Minibinder design against a Gordonia CinA C-terminal domain-containing protein

Target sequence: MAGRAARRIAVAESLTGGSLAAALARGPDASEWFCGGVVAYQSHVKYRLLDVPDGPVVSQAAASAMATRTASLFDADLVIAVTGEAGPQPQEDVSPGTVWFGVYDRTVVSTFGHEFGGSPDDVVEKTVAQVLQTFRDTLAAIGPADV

Starting binder: NEEEEEEEASSEVVREKFEDFMNAFSRLMRRLRRRDEREEEEGETEEEEEEEAEEARALLEEAIRAADELLAAMQ

The two are predicted to dock like this:
């Protein structure tokens, strides 16, 4: 079954405050494919619950840890994790609008970052849009034999 | 006022596209689960596997299209 498409979905949120999980939960028959989500808004929750290493929580390492740990907690095949600084003030020497994304897909973990512009609300909206883009890209990467 | 009406109309379009995407995504996820269950059962022919794979690919393409439409509406 190598290369099977992901079918158990979870999310790990920080700046989005639960809006990703809420959106997914409203999907038809979500109980068949949506495991749930975690909102780790404060740094200590990321350290304690999601095994983020001590240190910066808006970082590649934090996003990776959040995705990996959430996959384990929920027995999920696909996790998207987001950790970022919506602003308006910088934190941890990170520019406002910096968001790191962690993607756990089966046994593979990848990360990427963006620096979004605009108000804190704009940064959150752009983060949600990027999560949707990431879901779309994950679907597009499914090979014909794996569907 | 006119600005509020335009924002409500745009939000309604996004909501409609979100529902479209979630419907397509759910159908795809359920189909993939059903395929895994059938692969564990004996008796599948090569012809049956090809037909099911084509149906799954169509659902996948629909989900991708719905995601693209939703992303466009959010811009």
């Amino acid at each position: 079954m190598a290369g099977r498409a992901a079918r158990r979905i979870a999310v790990a949120e920080s700046l989005t405050g639960g809006s990703l999980a809420a959106a997914l939960a409203r999907g038809p028959d979500a109980s068949e494919w949506f495991c749930g989500g975690v909102v780790a808004y404060q740094s200590h929750v990321k350290y304690r619950l999601l095994d983020v290493p001590d240190g910066p929580v808006v970082s590649q390492a934090a996003a990776s840890a959040m995705a990996t740990r959430t996959a384990s907690l929920f027995d999920a095949d696909l996790v998207i994790a987001v950790t970022g600084e919506a602003g308006p003030q910088p934190q941890e020497d990170v520019s406002p609008g910096t968001v790191w994304f962690g993607v756990y897909d089966r046994t593979v973990v990848s990360t990427f970052g963006h620096e979004f512009g605009g108000s804190p609300d704009d940064v959150v909206e752009k983060t949600v849009a990027q999560v949707l883009q990431t879901f779309r890209d994950t679907l597009a990467a499914i090979g014909p034999a794996d569907v | 006022n006119e600005e509020e009406e335009e924002e409500e109309a745009s939000s309604e379009v996004v909501r409609e596209k979100f529902e479209d995407f979630m419907n397509a995504f759910s159908r795809l996820m359920r189909r993939l689960r059903r395929r895994d269950e059938r692969e564990e059962e004996e008796g599948e022919t090569e012809e049956e596997e090809e037909e099911e794979a084509e149906e799954a690919r169509a659902l996948l393409e629909e989900a991708i299209r719905a995601a693209d439409e939703l992303l466009a509406a959010m811009q």

All structures and binding effects here, however plausible, are computed rather than measured.

1. The arginine 30 to alanine variant of the binder is predicted to lose affinity. Arg30, on the first helix, forms salt bridges with target Asp29 and Glu32. Alanine is uncharged and hardly reaches either, which may explain the loss. The starting design remains the incumbent.

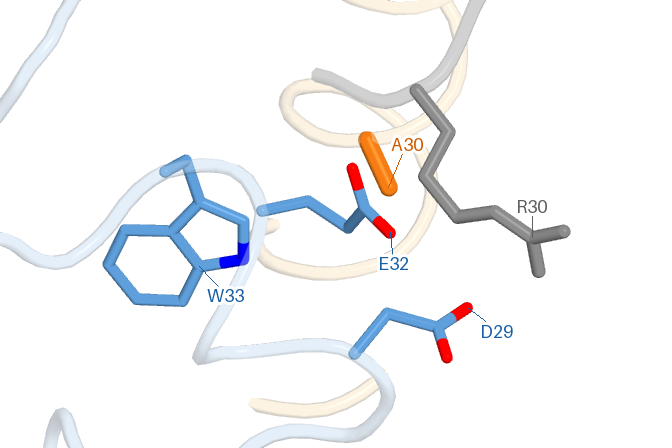
Arginine 30 to alanine, with the old side chain gray, the new one orange, and target Asp29, Glu32 and Trp33 blue. Only one of the repeated predictions is pictured each time, with dashes for its possible hydrogen bonds; a bond that most other predictions lack is treated as absent in the text.

2. As for leucine 32 to methionine, the binder ends up with weaker predicted binding. First-helix Leu32 rests against target Ala5 and Val147, while methionine trades Val147 for Ala6. Branched leucine may better span the target's two ends, and it stays.

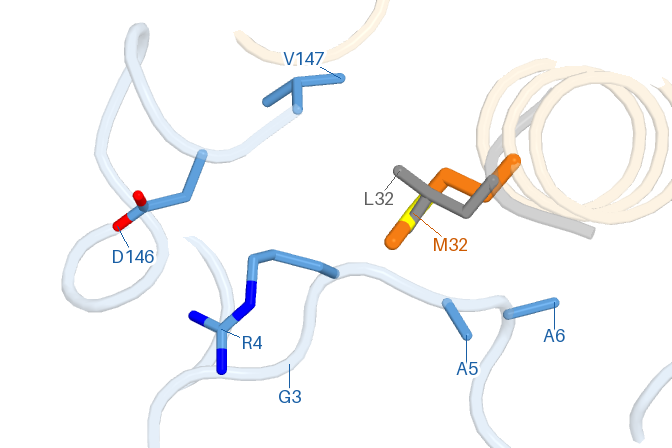
Leucine 32 to methionine, near target Ala5, Ala6 and Val147.

3. With arginine 35 to glutamine, leucine 60 to tyrosine and aspartate 68 to serine, the modelled binder holds the target far less firmly. In the incumbent, Arg35 hydrogen-bonds to the backbone of target Val147. On the second helix, Leu60 meets target Leu139, Ile142 and Val147, and Asp68 pairs with target Arg136. The candidate cannot be placed reliably, and no single change can be blamed.

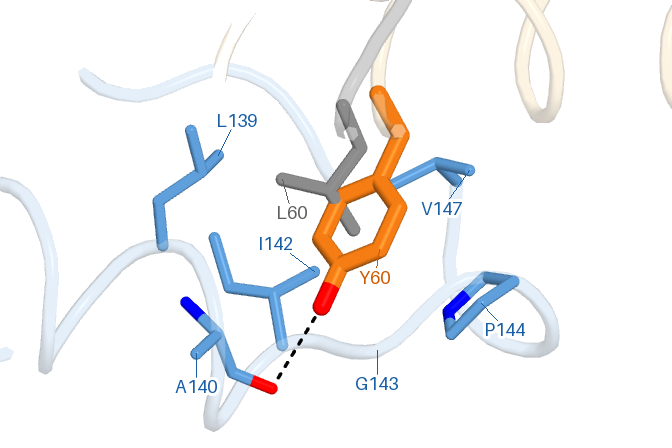
Leucine 60 to tyrosine, near target Leu139, Ile142 and Val147.

4. Against the incumbent, leucine 71 to phenylalanine sharply lowers predicted affinity. Second-helix Leu71 lies against Leu132 and Gln133 on a target helix. The ring may be too bulky there, though the model offers no dependable arrangement to inspect.

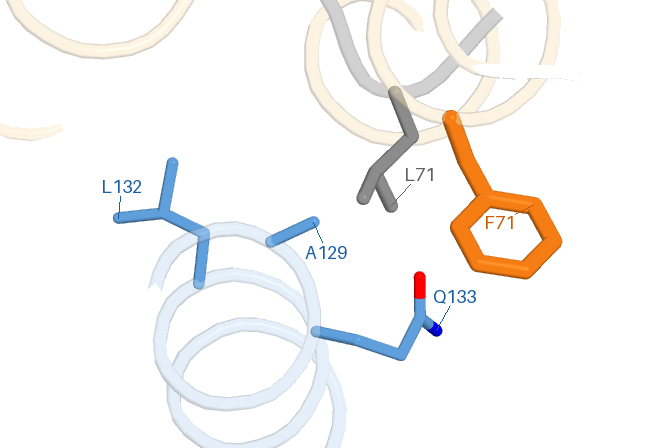
Leucine 71 to phenylalanine, near target Ala129, Leu132 and Gln133.

5. For the isoleucine 64 to valine candidate, binding is expected to deteriorate greatly. Both side chains reach from the second helix to target Leu139 and Ala140. Valine is one carbon smaller, but the contacts do not explain so large a loss.

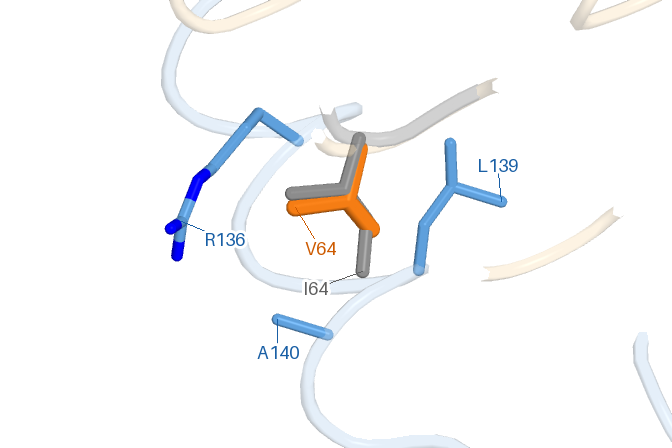
Isoleucine 64 to valine, near target Leu139 and Ala140.

6. Phenylalanine 21 to isoleucine with aspartate 36 to glutamate has a strongly negative computed outlook. On the incumbent's first helix, Phe21 covers target Leu132, and Asp36 forms salt bridges with target Arg4 and Arg7. Hydrophobicity and charge are preserved, so shape may matter, but the candidate's placement is uncertain.

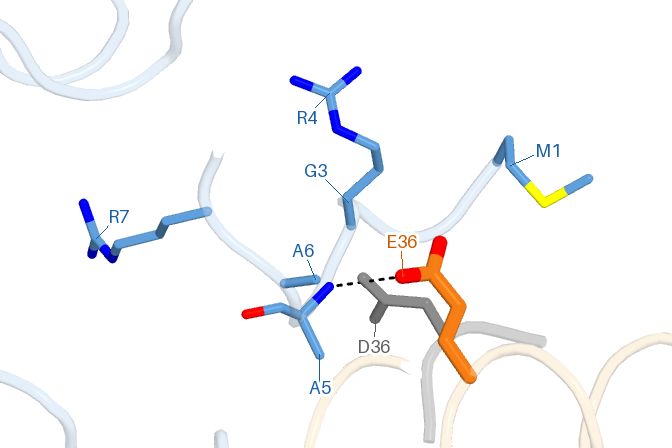
Aspartate 36 to glutamate, near target Arg4 and Arg7.

7. The candidate combining serine 26 to aspartate, leucine 60 to glutamine and alanine 67 to glycine loses much of its predicted affinity. The original residues contact target Pro28, the Leu139 patch and Arg136, respectively. No trustworthy complex emerges. Polar glutamine may suit that hydrophobic patch poorly, and glycine may loosen the second helix.

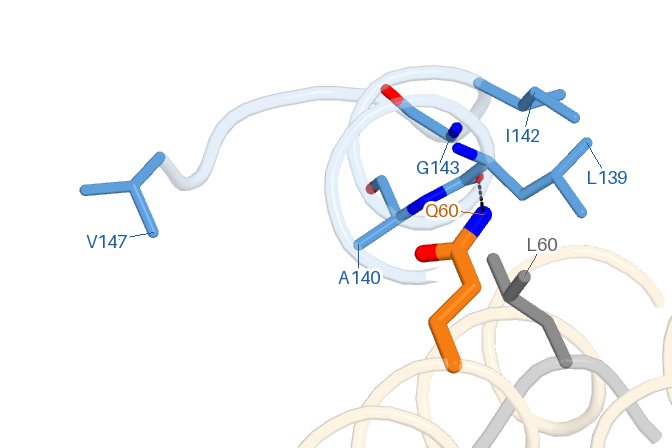
Leucine 60 to glutamine, near target Leu139, Ile142 and Val147.

8. As for methionine 22 to isoleucine with asparagine 23 to isoleucine, the binder ends up binding better in the model. First-helix Met22 touches target Leu24, Gly27 and Trp33, whereas Ile22 sits on target Ala23 and Leu24. Ile23 rests on target Pro28, which asparagine only grazes. Binder Phe18 adds target Val128 and Leu132, while Asp36 loses its salt bridges. Better hydrophobic packing plausibly outweighs that loss, and both changes enter the incumbent.

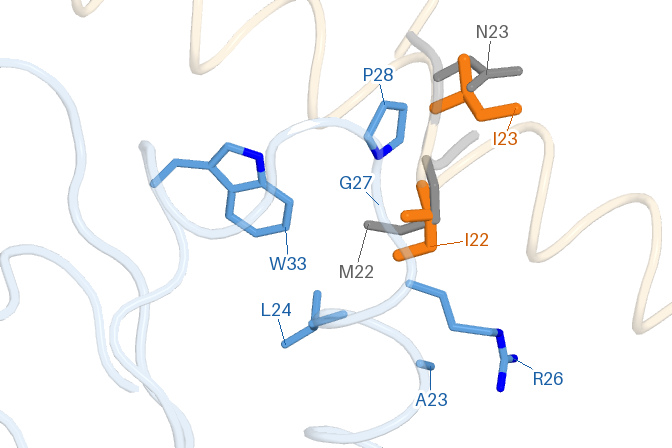
Methionine 22 to isoleucine and asparagine 23 to isoleucine, near target Ala23, Leu24 and Pro28.

9. With phenylalanine 18 to lysine and alanine 53 to phenylalanine, the binder is predicted to grip far less firmly. First-helix Phe18 lies among target Ala23, Val128 and Leu132, while second-helix Ala53 scarcely reaches target Val147. The new contacts are unresolved, but a charge in that nonpolar site is a plausible cost.

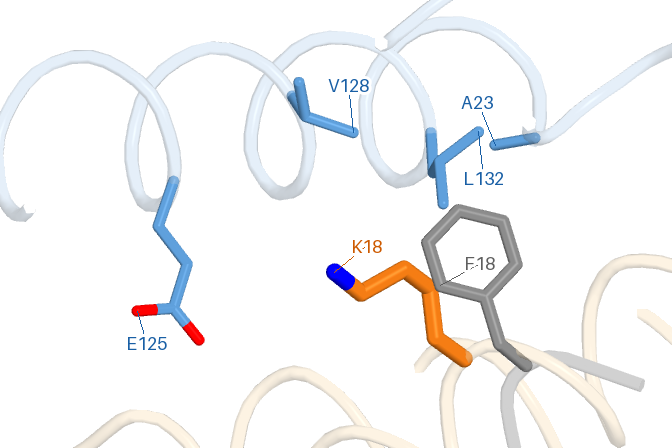
Phenylalanine 18 to lysine, near target Ala23, Val128 and Leu132.

10. Relative to the incumbent, arginine 30 to leucine keeps computed affinity at baseline. Leucine gives up the salt bridges to target Asp29 and Glu32 but still leans on both, suggesting that charge is dispensable here. Arg30 stays.

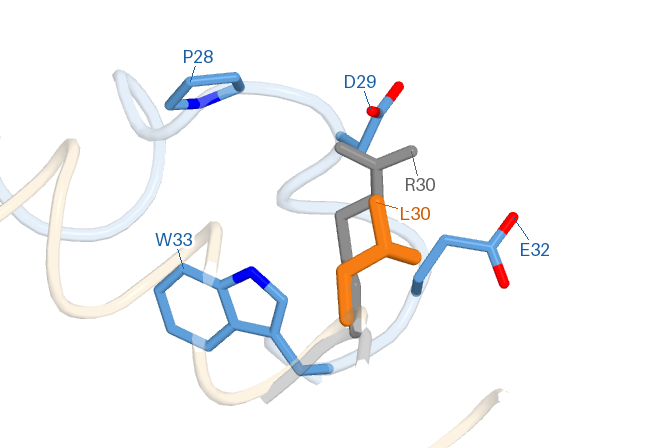
Arginine 30 to leucine, near target Asp29 and Glu32.

11. For the serine 26 to glycine candidate, predicted binding improves. First-helix Ser26 hydrogen-bonds to target Trp33 and the Pro28 backbone, and glycine has little contact with either. However, binder Phe25 gains target Leu24, and binder Arg34 gains salt bridges to target Asp29 and Glu32, although Ile23 leaves Pro28. Removing the side chain may let the helix settle more favorably. Gly26 joins the incumbent.

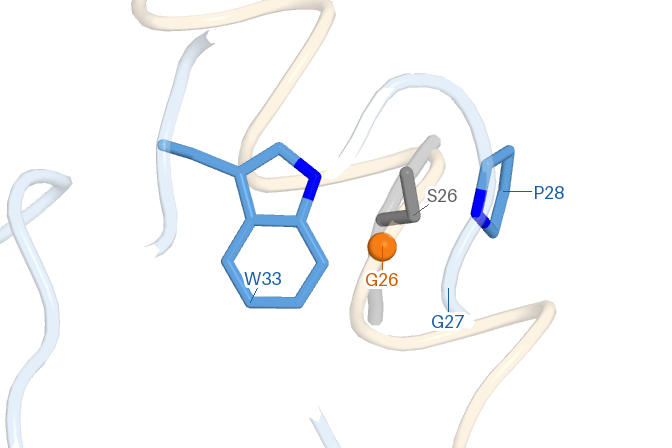
Serine 26 to glycine, near target Gly27, Pro28 and Trp33.

12. Arginine 30 to alanine, made on this incumbent, has a neutral predicted outlook. Alanine keeps contact with target Asp29 but loses the salt bridge. Binder Arg34 now serves the same acidic patch, perhaps explaining the difference from the first candidate. The change is not kept.

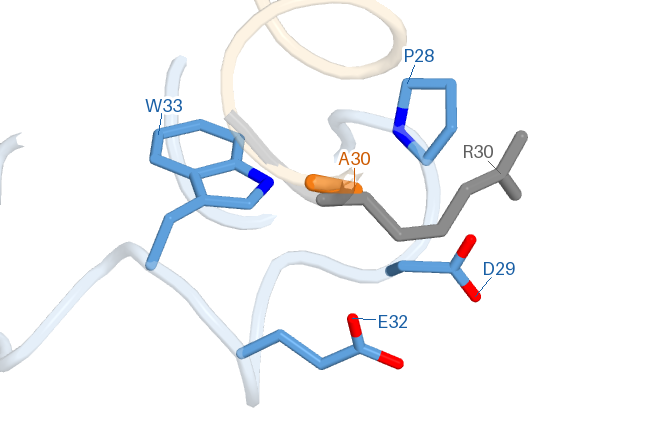
Arginine 30 to alanine, near target Pro28, Asp29 and Glu32.

13. The variant with phenylalanine 18 to leucine and arginine 33 to leucine loses computed affinity. Leu18 only brushes target Ala23 and abandons Val128 and Leu132. Further along the helix, Leu33 meets target Ala6 and Trp33, removing a like-charge approach to target Arg8 but also a hydrogen bond to the Glu32 backbone. Either change could be responsible.

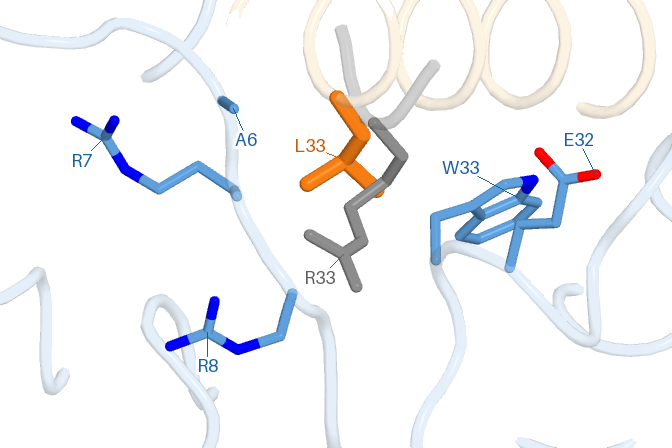
Arginine 33 to leucine, near target Ala6, Arg8 and Trp33.

14. As for methionine 29 to isoleucine, the binder ends up with far worse predicted binding. Met29 extends from the first helix to target Arg7, Ile9 and Trp33. Shorter, branched isoleucine may be unable to follow that path, though its position cannot be modelled with confidence.

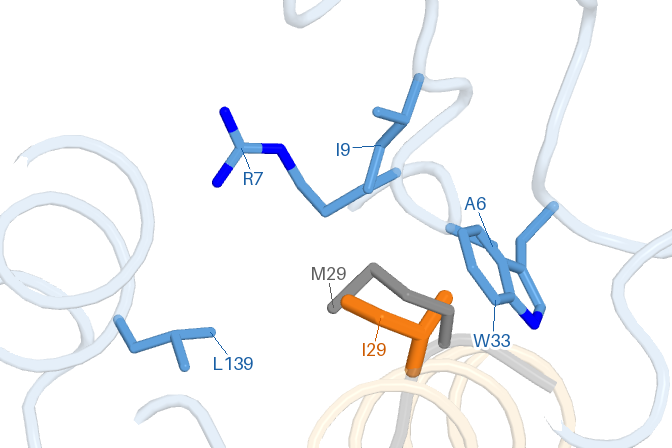
Methionine 29 to isoleucine, near target Arg7, Ile9 and Trp33.

15. With aspartate 36 to asparagine and methionine 74 to leucine, the binder is expected to hold much less firmly. Asp36, again paired with target Arg4 and Arg7 in this incumbent, gives way to an asparagine hydrogen-bonded to the target's Gly3 backbone. At the second helix's end, Leu74 keeps target Ala129 but loses Leu132. The two effects cannot be separated.

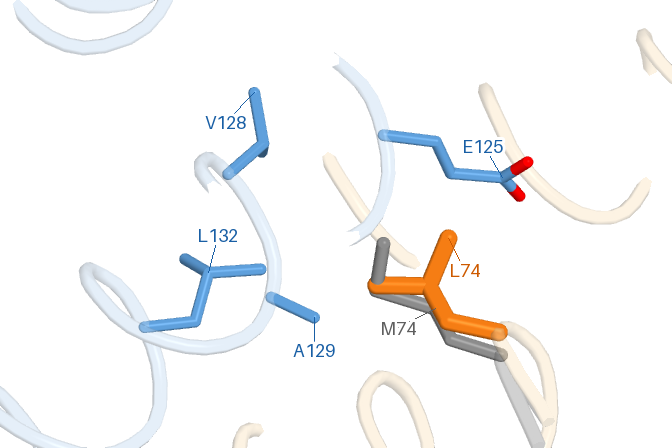
Methionine 74 to leucine, near target Ala129 and Leu132.

16. With the incumbent as baseline, serine 10 to arginine, arginine 27 to glutamine and aspartate 36 to lysine together raise predicted affinity. All lie on the first helix. Arg10 forms a salt bridge with target Glu125, where serine has no lasting contact. Position 27 remains marginal to target Pro28, and Lys36 touches target Gly3 instead of pairing with Arg4 and Arg7. The new bridge may drive the gain, but no candidate isolates it. All three changes carry forward.

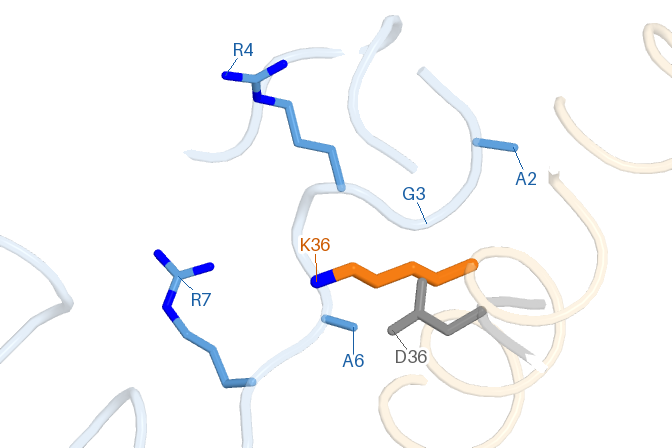
Aspartate 36 to lysine, near target Gly3, Arg4 and Arg7.

17. For phenylalanine 21 to tryptophan with leucine 60 to valine, modelled binding stays about the same. Trp21 adds target Leu24 and Phe135 to its Leu132 contact, while the shorter Val60 largely withdraws from target Leu139 and Ile142. Gain and loss may cancel, and the incumbent stands.

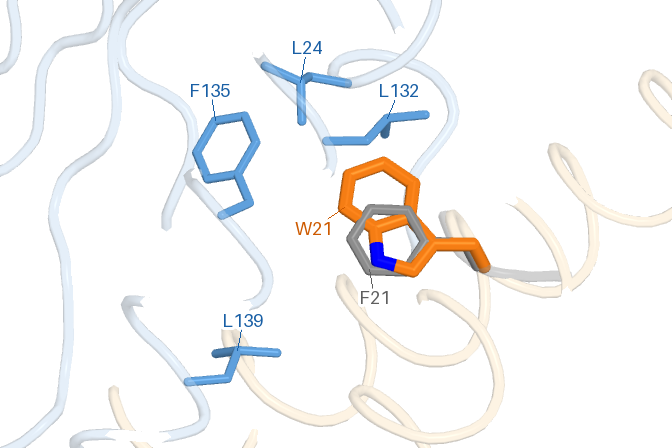
Phenylalanine 21 to tryptophan, near target Leu24, Leu132 and Phe135.

18. Glutamate 39 to phenylalanine with methionine 74 to histidine has a very unfavorable predicted outlook. First-helix Phe39 keeps target Met1 and adds Ala2. His74 keeps target Ala129 and hydrogen-bonds to Glu125 but, like leucine earlier, loses Leu132. That shared loss suggests methionine's reach matters, although neither replacement is tested alone.

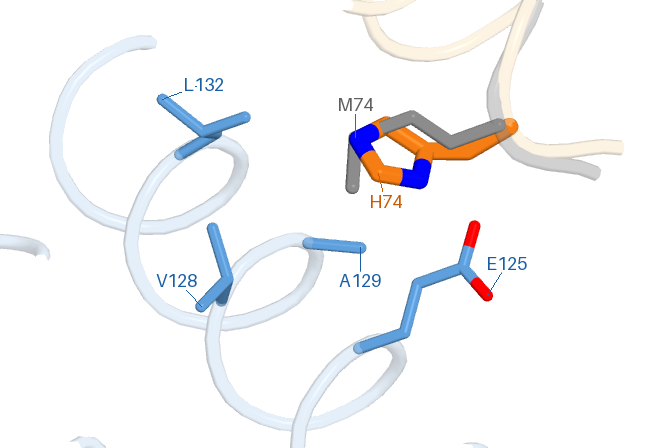
Methionine 74 to histidine, near target Glu125, Ala129 and Leu132.

19. The candidate with leucine 32 to phenylalanine, arginine 34 to lysine and alanine 56 to isoleucine is predicted to lose affinity. Phe32 exchanges target Gly3 and Val147 for Ile142, while second-helix Ile56 meets target Val147 as alanine does. Lys34 stays positive yet loses the salt bridges to target Asp29 and Glu32, a possible cause of the decline.

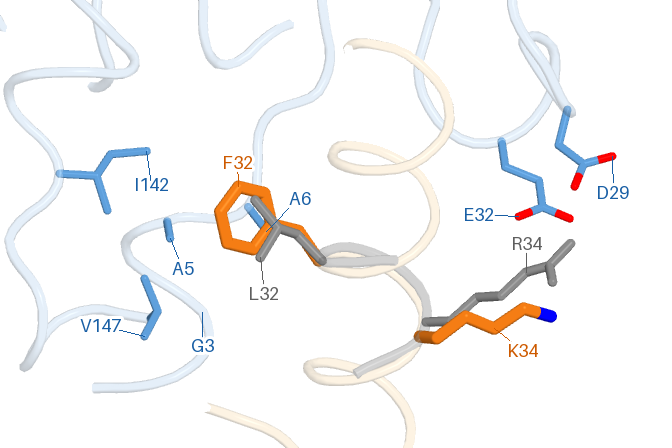
Leucine 32 to phenylalanine and arginine 34 to lysine, near target Ala5, Asp29, Glu32 and Ile142.

Candidate 16 is the best overall, with far better predicted binding than the start. It carries Arg10, Ile22, Ile23, Gly26, Gln27 and Lys36.

Final binder: NEEEEEEEARSEVVREKFEDFIIAFGQLMRRLRRRKEREEEEGETEEEEEEEAEEARALLEEAIRAADELLAAMQ

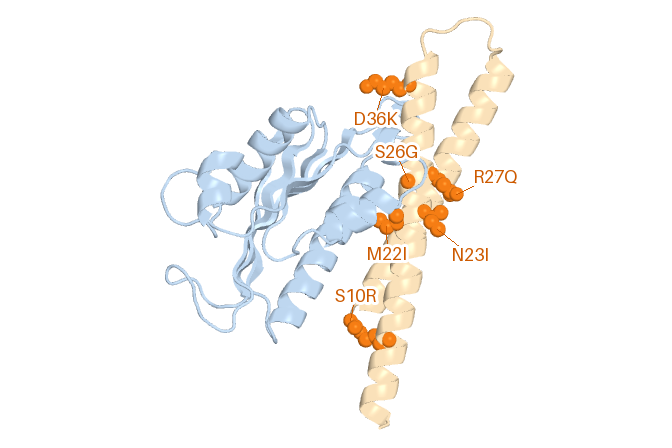
The final complex, with the target pale blue, the binder pale orange and side chains that differ from the start as orange spheres.

The predictions favor a closely fitted hydrophobic face across both binder helices. On the first, that means aromatic Phe18 and Phe21 at target Leu132, branched Ile22 at target Ala23 and Leu24, and Phe25 and flexible Met29 at target Ile9 and Trp33. Leucine suits position 32, and glycine outperforms serine at 26. On the second helix, they favor Leu60 and Ile64 at target Leu139, with Leu71 and long Met74 at target Ala129 and Leu132.

Around this face, the favored design pairs Arg10 with target Glu125, Arg34 with target Asp29 and Glu32, and Asp68 with target Arg136, while position 30 can do without its charge in later designs. The clearest things to avoid are isoleucine at 29, valine at 64 and phenylalanine at 71, followed by methionine at 32. Combined changes also argue, less directly, against losing the ring at 18, placing polar groups at 60 or replacing Met74.